# Designing a minibinder for a Zavarzinia ferredoxin

The target is a 2Fe-2S ferredoxin from Zavarzinia, a member of a family of small iron-sulfur electron carriers.

Target sequence: MSEITVTFVQKDGERRHFTAASGQTLMEVGRAGDVRGILGECGGACSCGTCRVVVEDEAQRRLVGDAGGLEADLLFFFDDNPPGTRLACQIRLAPELDRLVVTVPQD

The starting binder is an 89-residue helical miniprotein: SLEEERRERRAQREARIRIRRILREFISDEKILRILAENYFRMFKKLRKAPEAYEEYAARPNRIAEHQGVSARDAREIAREVYRLALAL

This is the structural model for those sequences.
């Protein structure tokens, strides 16, 4: 089975649940579901920063890992990033990320 | 203060226009221009608060520009123009 469940928590607190295929990026799932604040203007090329999410759970943060490279460069410009902030285009879904929950801090 | 906020909003509106003009001298692809304009505008906002940190703040949008195919020389020139703008407005 390659399907997993992901949840986006919108800025207003609304929880949006989706089933997704392993191998998709989190941004692709959010765009397909019309999650507000997931724009992905650059198409996942890691150049725009319009797909920010926050992985709130500490255990899930370890599974997802930290931002590096160009992702870290983009995130630098957002002064108020809480721990666990990532770009959704840089999170590739896999079975171990089943039940991933992220907050979308923008709309 | 309210007047300071209004001045900063005006400066930011002007900066967006001028940054796009700067980028048009180097970039013809409108999608790339739009992406980089936003990144250099973020640099502009940080420079308004801390202009002495120019080298640190410029390095990041310059790397993003290079990732999009802009030469290192052109990226540095763009960053210098954005810096001048942050001081002028």
């Amino acid at each position: 089975m390659s399907e997993i469940t992901v949840t986006f928590v919108q800025k207003d607190g609304e929880r949006r649940h989706f089933t997704a295929a392993s191998g998709q990026t989190l941004m692709e799932v959010g765009r397909a579901g019309d999650v507000r604040g997931i724009l992905g203007e650059c198409g996942g090329a890691c150049s725009c920063g319009t797909c920010r999410v926050v992985v709130e759970d500490e255990a899930q943060r370890r599974l997802v890992g930290d931002a590096g490279g160009l992702e870290a460069d983009l995130l630098f410009f957002f002064d108020d990033n809480p721990p666990g902030t990532r770009l959704a285009c840089q999170i590739r879904l896999a079975p171990e990320l089943d039940r991933l929950v992220v907050t979308v801090p923008q709309d | 203060s309210l007047e300071e906020e209004r001045r900063e909003r005006r400066a930011q509106r002007e900066a967006r226009i001028r940054i796009r003009r700067i980028l048009r001298e180097f970039i013809s692809d409108e999608k790339i221009l739009r992406i980089l304009a936003e990144n250099y505008f973020r640099m502009f906002k940080k420079l308004r608060k801390a202009p002495e940190a120019y080298e640190e703040y410029a390095a990041r949008p310059n790397r993003i520009a290079e990732h999009q195919g802009v030469s290192a020389r052109d990226a540095r020139e763009i960053a210098r123009e954005v810096y001048r703008l942050a001081l002028a407005l």

The site has two parts. A target helix presents Leu70, Asp73, Leu74, Phe76 and Phe77, with Phe78 and Asp79 just beyond it, and a neighboring loop contributes Glu41, Cys42, Ala45, Cys46, Ser47 and Cys48. The binder meets them with its second and third helices.

All structures and outcomes here come from a structural model and remain plausible but untested predictions. Each mutant is made from, and compared with, the baseline, meaning the best design up to that point.

## 1. Ile35Leu/Tyr57Trp

Ile35Leu/Tyr57Trp is a poorer predicted binder than the starting design. The binder's Ile35, on helix 2, rests against target Cys42, Ser47 and Cys48, while Tyr57, on helix 3, meets target Phe76. Leucine moves the branch point and tryptophan enlarges the ring, so either could spoil the fit. The mutant cannot be placed reliably on the target, leaving the cause open.

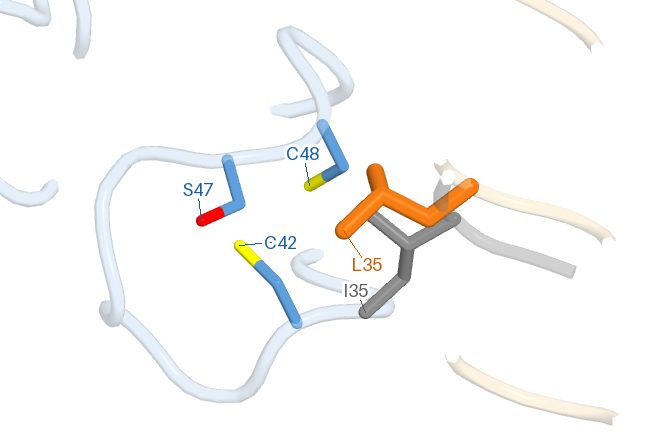
Ile35Leu beside target Cys42, Ser47 and Cys48, with the old side chain in gray, the new one in orange and target residues in blue. Here and below, any dashes link polar atoms that lie close in one sampled model; the description keeps to bonds found in a majority of the models.

## 2. Arg63Leu

With Arg63Leu, predicted binding is weaker. The binder's Arg63, on helix 3, forms a salt bridge with target Asp73, which leucine cannot do. The mutant's placement is uncertain, but losing a charged partner for that carboxylate is the likely cost.

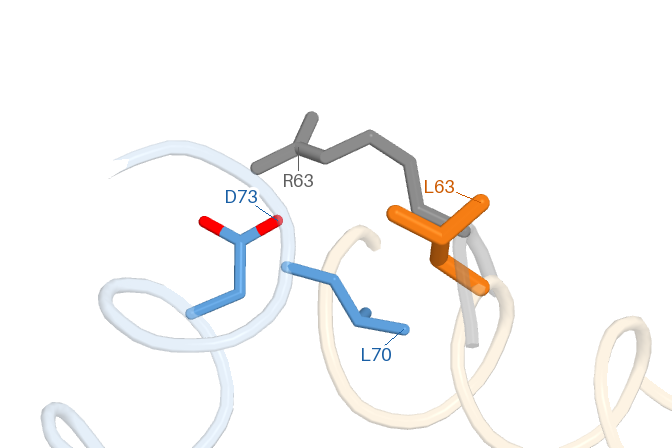
Arg63Leu with target Leu70 and Asp73.

## 3. Arg60Lys

Arg60Lys is a better predicted binder and becomes the baseline. Both side chains reach from helix 3 to lie against target Asp73, Phe76 and Phe77 and form a salt bridge with Asp73. Each suits this spot, offering hydrocarbon to the rings and a positive tip to the acid. The unchanged contacts do not explain lysine's advantage.

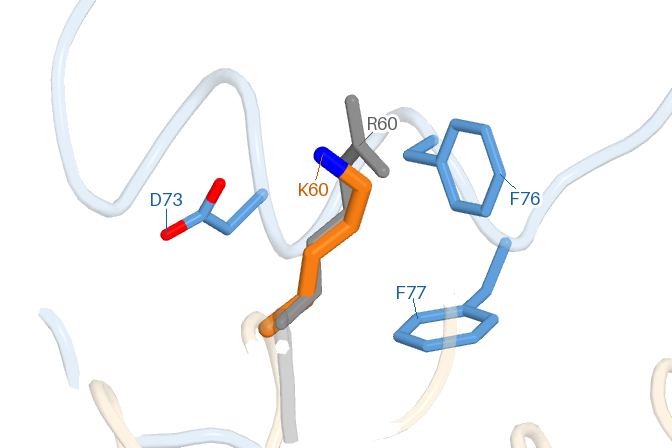
Arg60Lys with target Asp73, Phe76 and Phe77.

## 4. Lys31Asn/Ile35Met

Predicted binding is much weaker for Lys31Asn/Ile35Met. On the baseline's helix 2, Lys31 only grazes target Glu41, and Ile35 sits against target Ser47. The changes remove a positive charge near an acid and swap a compact branched side chain for a flexible one. No dependable arrangement emerges, and their effects cannot be separated.

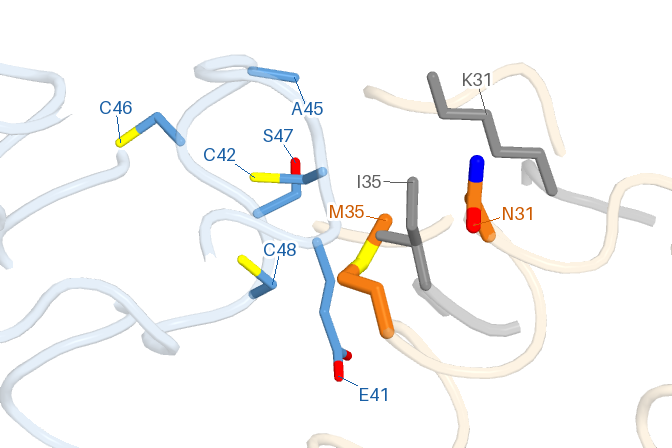
Lys31Asn/Ile35Met beside target Glu41, Cys42 and Ala45 through Cys48.

## 5. Met43Phe/Ala50Arg

Met43Phe/Ala50Arg strengthens predicted binding, and both changes are carried forward. On helix 2, Phe43 takes over methionine's contact with target Phe77, and the binder's nearby Lys46 gains a hydrogen bond to the backbone of target Phe76. Position 50, in a binder loop, makes no lasting target contact as either residue. Ring-against-ring packing is a plausible source of the gain, though Phe43 is not tested alone.

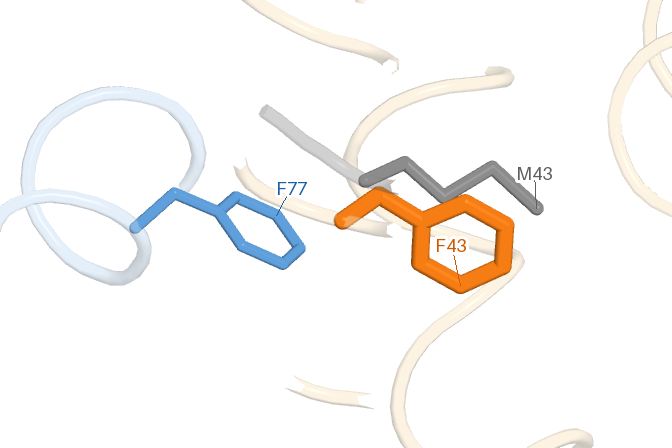
Met43Phe next to target Phe77.

## 6. Arg42Leu

Arg42Leu is a much poorer predicted binder. The binder's Arg42 extends from helix 2 along target Phe77 and Phe78. Leucine might seem a natural partner for those rings, but it is shorter and uncharged, and the model no longer finds a convincing complex. Hydrophobicity alone appears insufficient here.

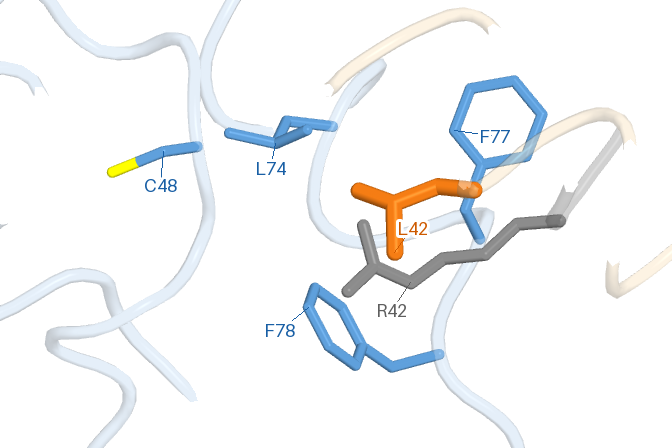
Arg42Leu with target Cys48, Leu74, Phe77 and Phe78.

## 7. Arg42Gln

Arg42Gln also leaves predicted binding much weaker. Glutamine is polar and unbranched near the backbone, yet its complex is just as unresolved. The contact with target Phe77 and Phe78 may depend on arginine's reach or on its flat, positive guanidinium group, which generally interacts well with aromatic rings.

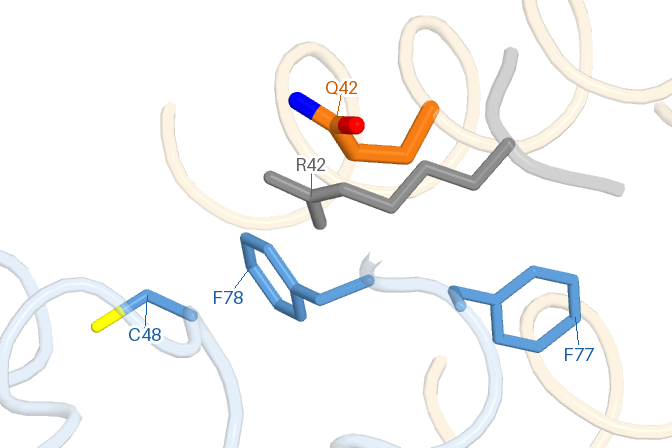
Arg42Gln with target Cys48, Phe77 and Phe78.

## 8. Arg42Tyr/His67Glu

For Arg42Tyr/His67Glu, predicted binding falls sharply. Besides replacing the arginine at target Phe77 and Phe78, it removes the binder's His67, on helix 3, which hydrogen-bonds to the backbone of target Ala45 and contacts Leu70. Glutamate lacks histidine's ring and donor group, and adds negative charge near an acidic surface. Without a trustworthy structure, either change could be responsible.

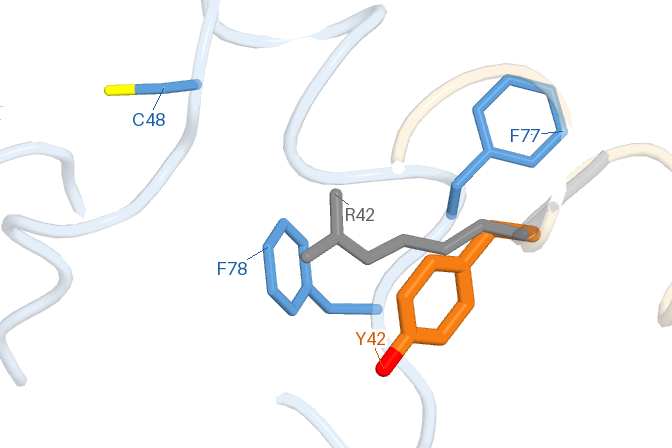
Arg42Tyr, laid onto the earlier design's pose, with target Cys48, Phe77 and Phe78.

## 9. Phe43Trp/Lys60Met

Phe43Trp/Lys60Met is a poorer predicted binder. The binder's Trp43 still meets target Phe77, and its Ile64 now touches that ring too. Met60 keeps lysine's packing against target Asp73, Phe76 and Phe77 but loses the salt bridge. That loss is the most visible explanation, although tryptophan's bulk may also contribute.

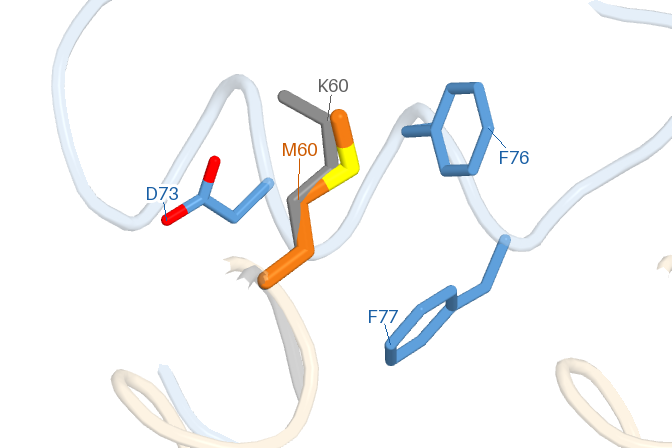
Lys60Met with target Asp73, Phe76 and Phe77.

## 10. Arg42Leu/Arg63Asn

Predicted binding is much weaker with Arg42Leu/Arg63Asn. The binder gives up both the arginine lying on target Phe77 and Phe78 and an arginine paired with target Asp73, and its position becomes uncertain. Arg42Leu alone already causes a large drop, so this says little about Asn63.

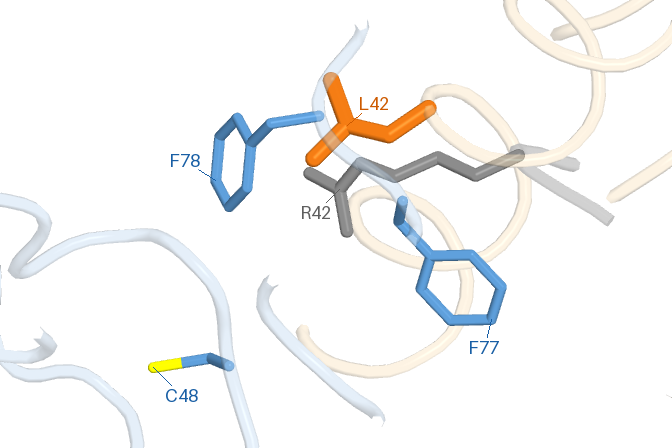
Arg42Leu beside target Cys48, Phe77 and Phe78.

## 11. Arg42Trp/Lys60Val

Arg42Trp/Lys60Val is a far poorer predicted binder. Tryptophan offers target Phe77 and Phe78 a broad ring but no charge, while valine is short and cannot replace Lys60's salt bridge to target Asp73. The model yields no credible complex, and both changes are plausible causes.

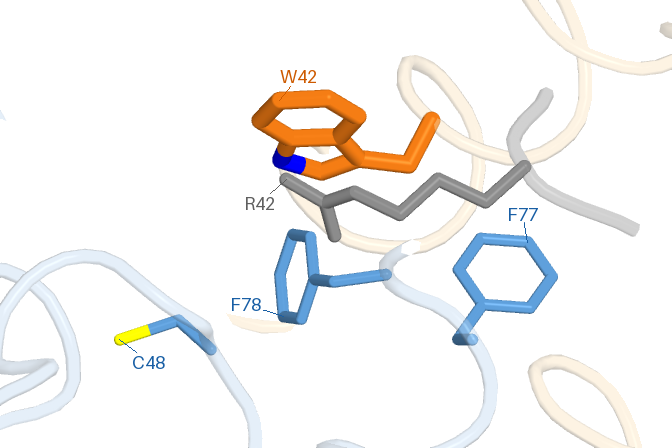
Arg42Trp with target Cys48, Phe77 and Phe78.

## 12. Arg42Phe/Lys49Asn

Arg42Phe/Lys49Asn greatly weakens predicted binding. The binder's Lys49, on helix 2, only brushes target Asp79, so losing Arg42's contact with Phe77 and Phe78 seems the likelier cause. The mutant has no well-defined placement to check this against, but the result matches the other replacements of Arg42.

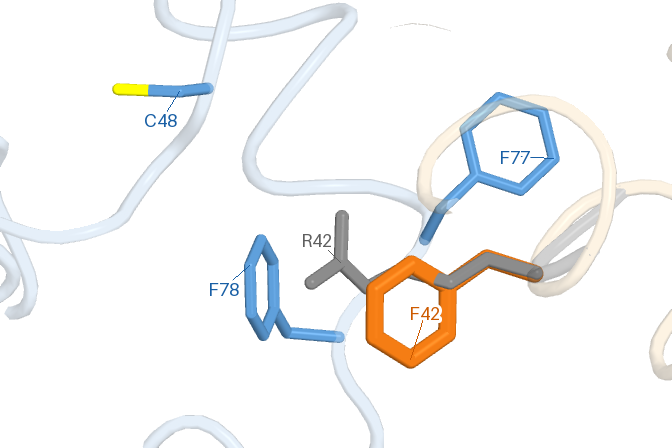
Arg42Phe, overlaid on the earlier design's pose, with target Cys48, Phe77 and Phe78.

## 13. Lys60Arg/Pro61Ala

Lys60Arg/Pro61Ala is a much better predicted binder and becomes the baseline. The restored Arg60 keeps the salt bridge to target Asp73 and the packing against Phe76 and Phe77. Ala61 touches Phe77 as proline did, and the binder's Ile64 now reaches that ring, while its Asn39 loses a hydrogen bond to the backbone of target Ser47.

Proline lacks a backbone NH and can distort a helix, so alanine may let helix 3 settle more favorably. Arginine's earlier loss to lysine also points toward Ala61, but the two changes may work together, and this pair does not isolate either.

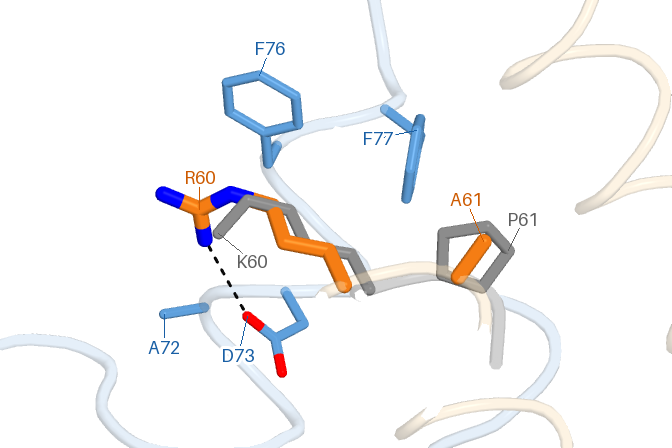
Lys60Arg/Pro61Ala with target Ala72, Asp73, Phe76 and Phe77.

## 14. Tyr57Asp

Tyr57Asp leaves predicted binding about the same, and the baseline keeps tyrosine. Asp57 still touches target Phe76, despite being small and charged. The binder's aromatic ring therefore seems to add little at this position.

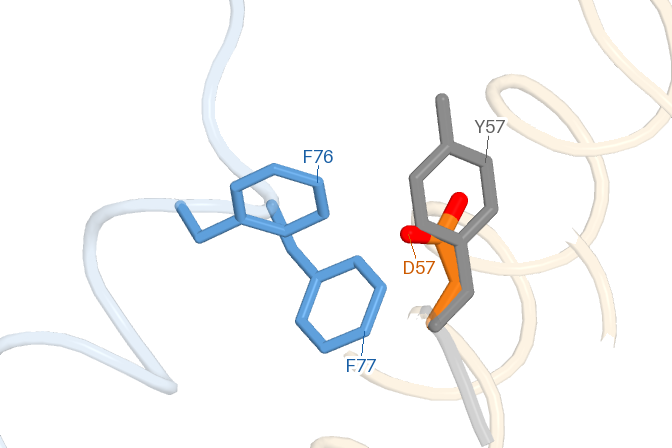
Tyr57Asp with target Phe76 and Phe77.

## 15. Arg42Tyr/Ile64Lys

With Arg42Tyr/Ile64Lys, predicted binding is far weaker. The binder's Ile64, on helix 3, nestles among target Leu70, Asp73, Leu74 and Phe77, a mostly nonpolar patch where lysine's charge could be costly to bury. Arg42's contact with Phe77 and Phe78 is also at stake, and the unresolved complex cannot apportion the damage.

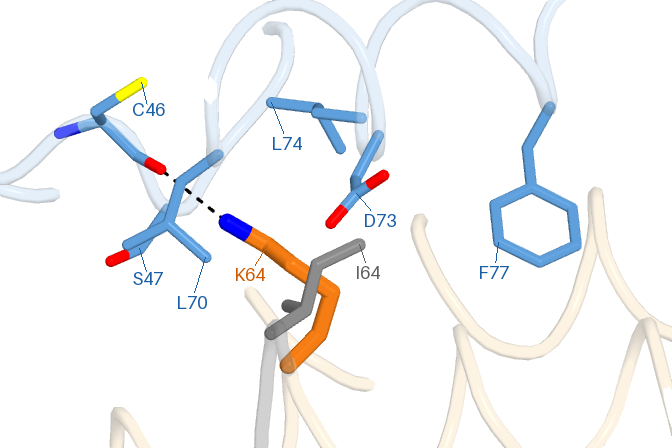
Ile64Lys with target Cys46, Ser47, Leu70, Asp73, Leu74 and Phe77.

## 16. Asn39Trp/Ile64Thr

Asn39Trp/Ile64Thr is a much poorer predicted binder. On helix 2, Asn39 only skims target Leu74 and Phe77, whereas Trp39 spreads across Ser47, Cys48, Gly49, Leu74, Phe77 and Phe78 and hydrogen-bonds to the Ser47 backbone. The binder's Lys49 also gains a salt bridge to target Asp79.

However, Thr64 has only glancing contact with target Leu70, Asp73 and Leu74, and both it and Ala61 lose touch with Phe77. The smaller, polar threonine may underfill the patch, or tryptophan may wedge helix 3 away. Either way, the added contacts do not compensate.

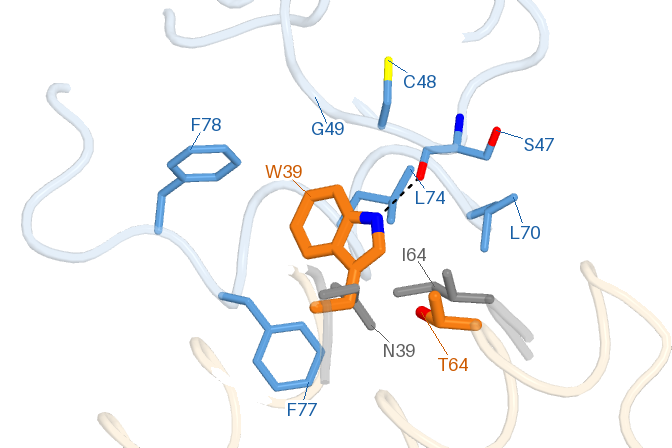
Asn39Trp/Ile64Thr with target Ser47, Cys48, Gly49, Leu70, Leu74, Phe77 and Phe78.

## 17. Lys46Arg/Ile64Arg

Predicted binding drops steeply for Lys46Arg/Ile64Arg. Arg46 preserves lysine's hydrogen bond to the target Phe76 backbone and its packing against Phe76 and Phe77. Arg64 hydrogen-bonds to the backbones of target Cys46, Ser47 and Leu70 and still touches Asp73 and Leu74, but leaves Phe77.

Other binder contacts go too: Ile35 with target Cys48, Ala61 with Phe77, and Gln68's packing against Ser47. This suggests that the long, charged Arg64 disturbs the surrounding fit, though it is not tested alone.

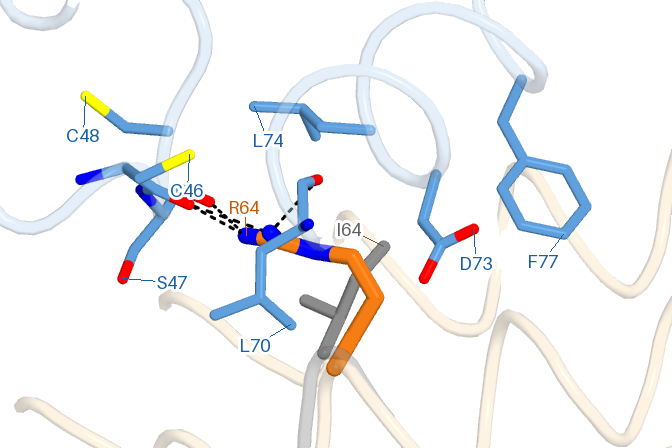
Ile64Arg with target Cys46, Ser47, Cys48, Leu70, Asp73, Leu74 and Phe77.

## The best design and what the target wants

The best design is mutant 13, which differs from the start by Met43Phe/Ala50Arg/Pro61Ala. Its predicted binding is much stronger, and its interface is modelled with confidence.

Final sequence: SLEEERRERRAQREARIRIRRILREFISDEKILRILAENYFRFFKKLRKRPEAYEEYAARANRIAEHQGVSARDAREIAREVYRLALAL

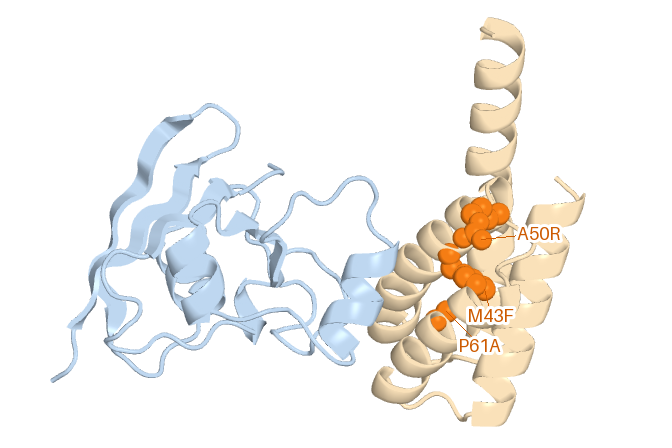
The final complex, with the target in pale blue, the binder in pale orange and the side chains that differ from the start as orange spheres.

The predictions favor a binder that surrounds target Phe77, using Arg42, Phe43, Lys46, Arg60, Ala61 and Ile64. Arginine at 42 is the clearest preference, since every mutant with an aliphatic, amide or aromatic replacement is a much poorer predicted binder. Position 64 appears to need a hydrophobic side chain like isoleucine, as all mutants with a polar or charged one fare badly, though each carries a second change. Phenylalanine at 43 and alanine at 61 are favored, with the same caveat.

Target Asp73 is best matched by positive side chains at binder positions 60 and 63, with lysine or arginine workable at 60. At the target's cysteine-rich loop, the best design retains Ile35 for packing, and His67 and Gln68 for hydrogen bonds to Ala45 and Ser47, although none is tested individually. Position 57 tolerates aspartate as well as tyrosine.

The predictions argue against replacing Arg42, removing the charges that face Asp73, or accepting new contacts at the expense of close packing around Phe77.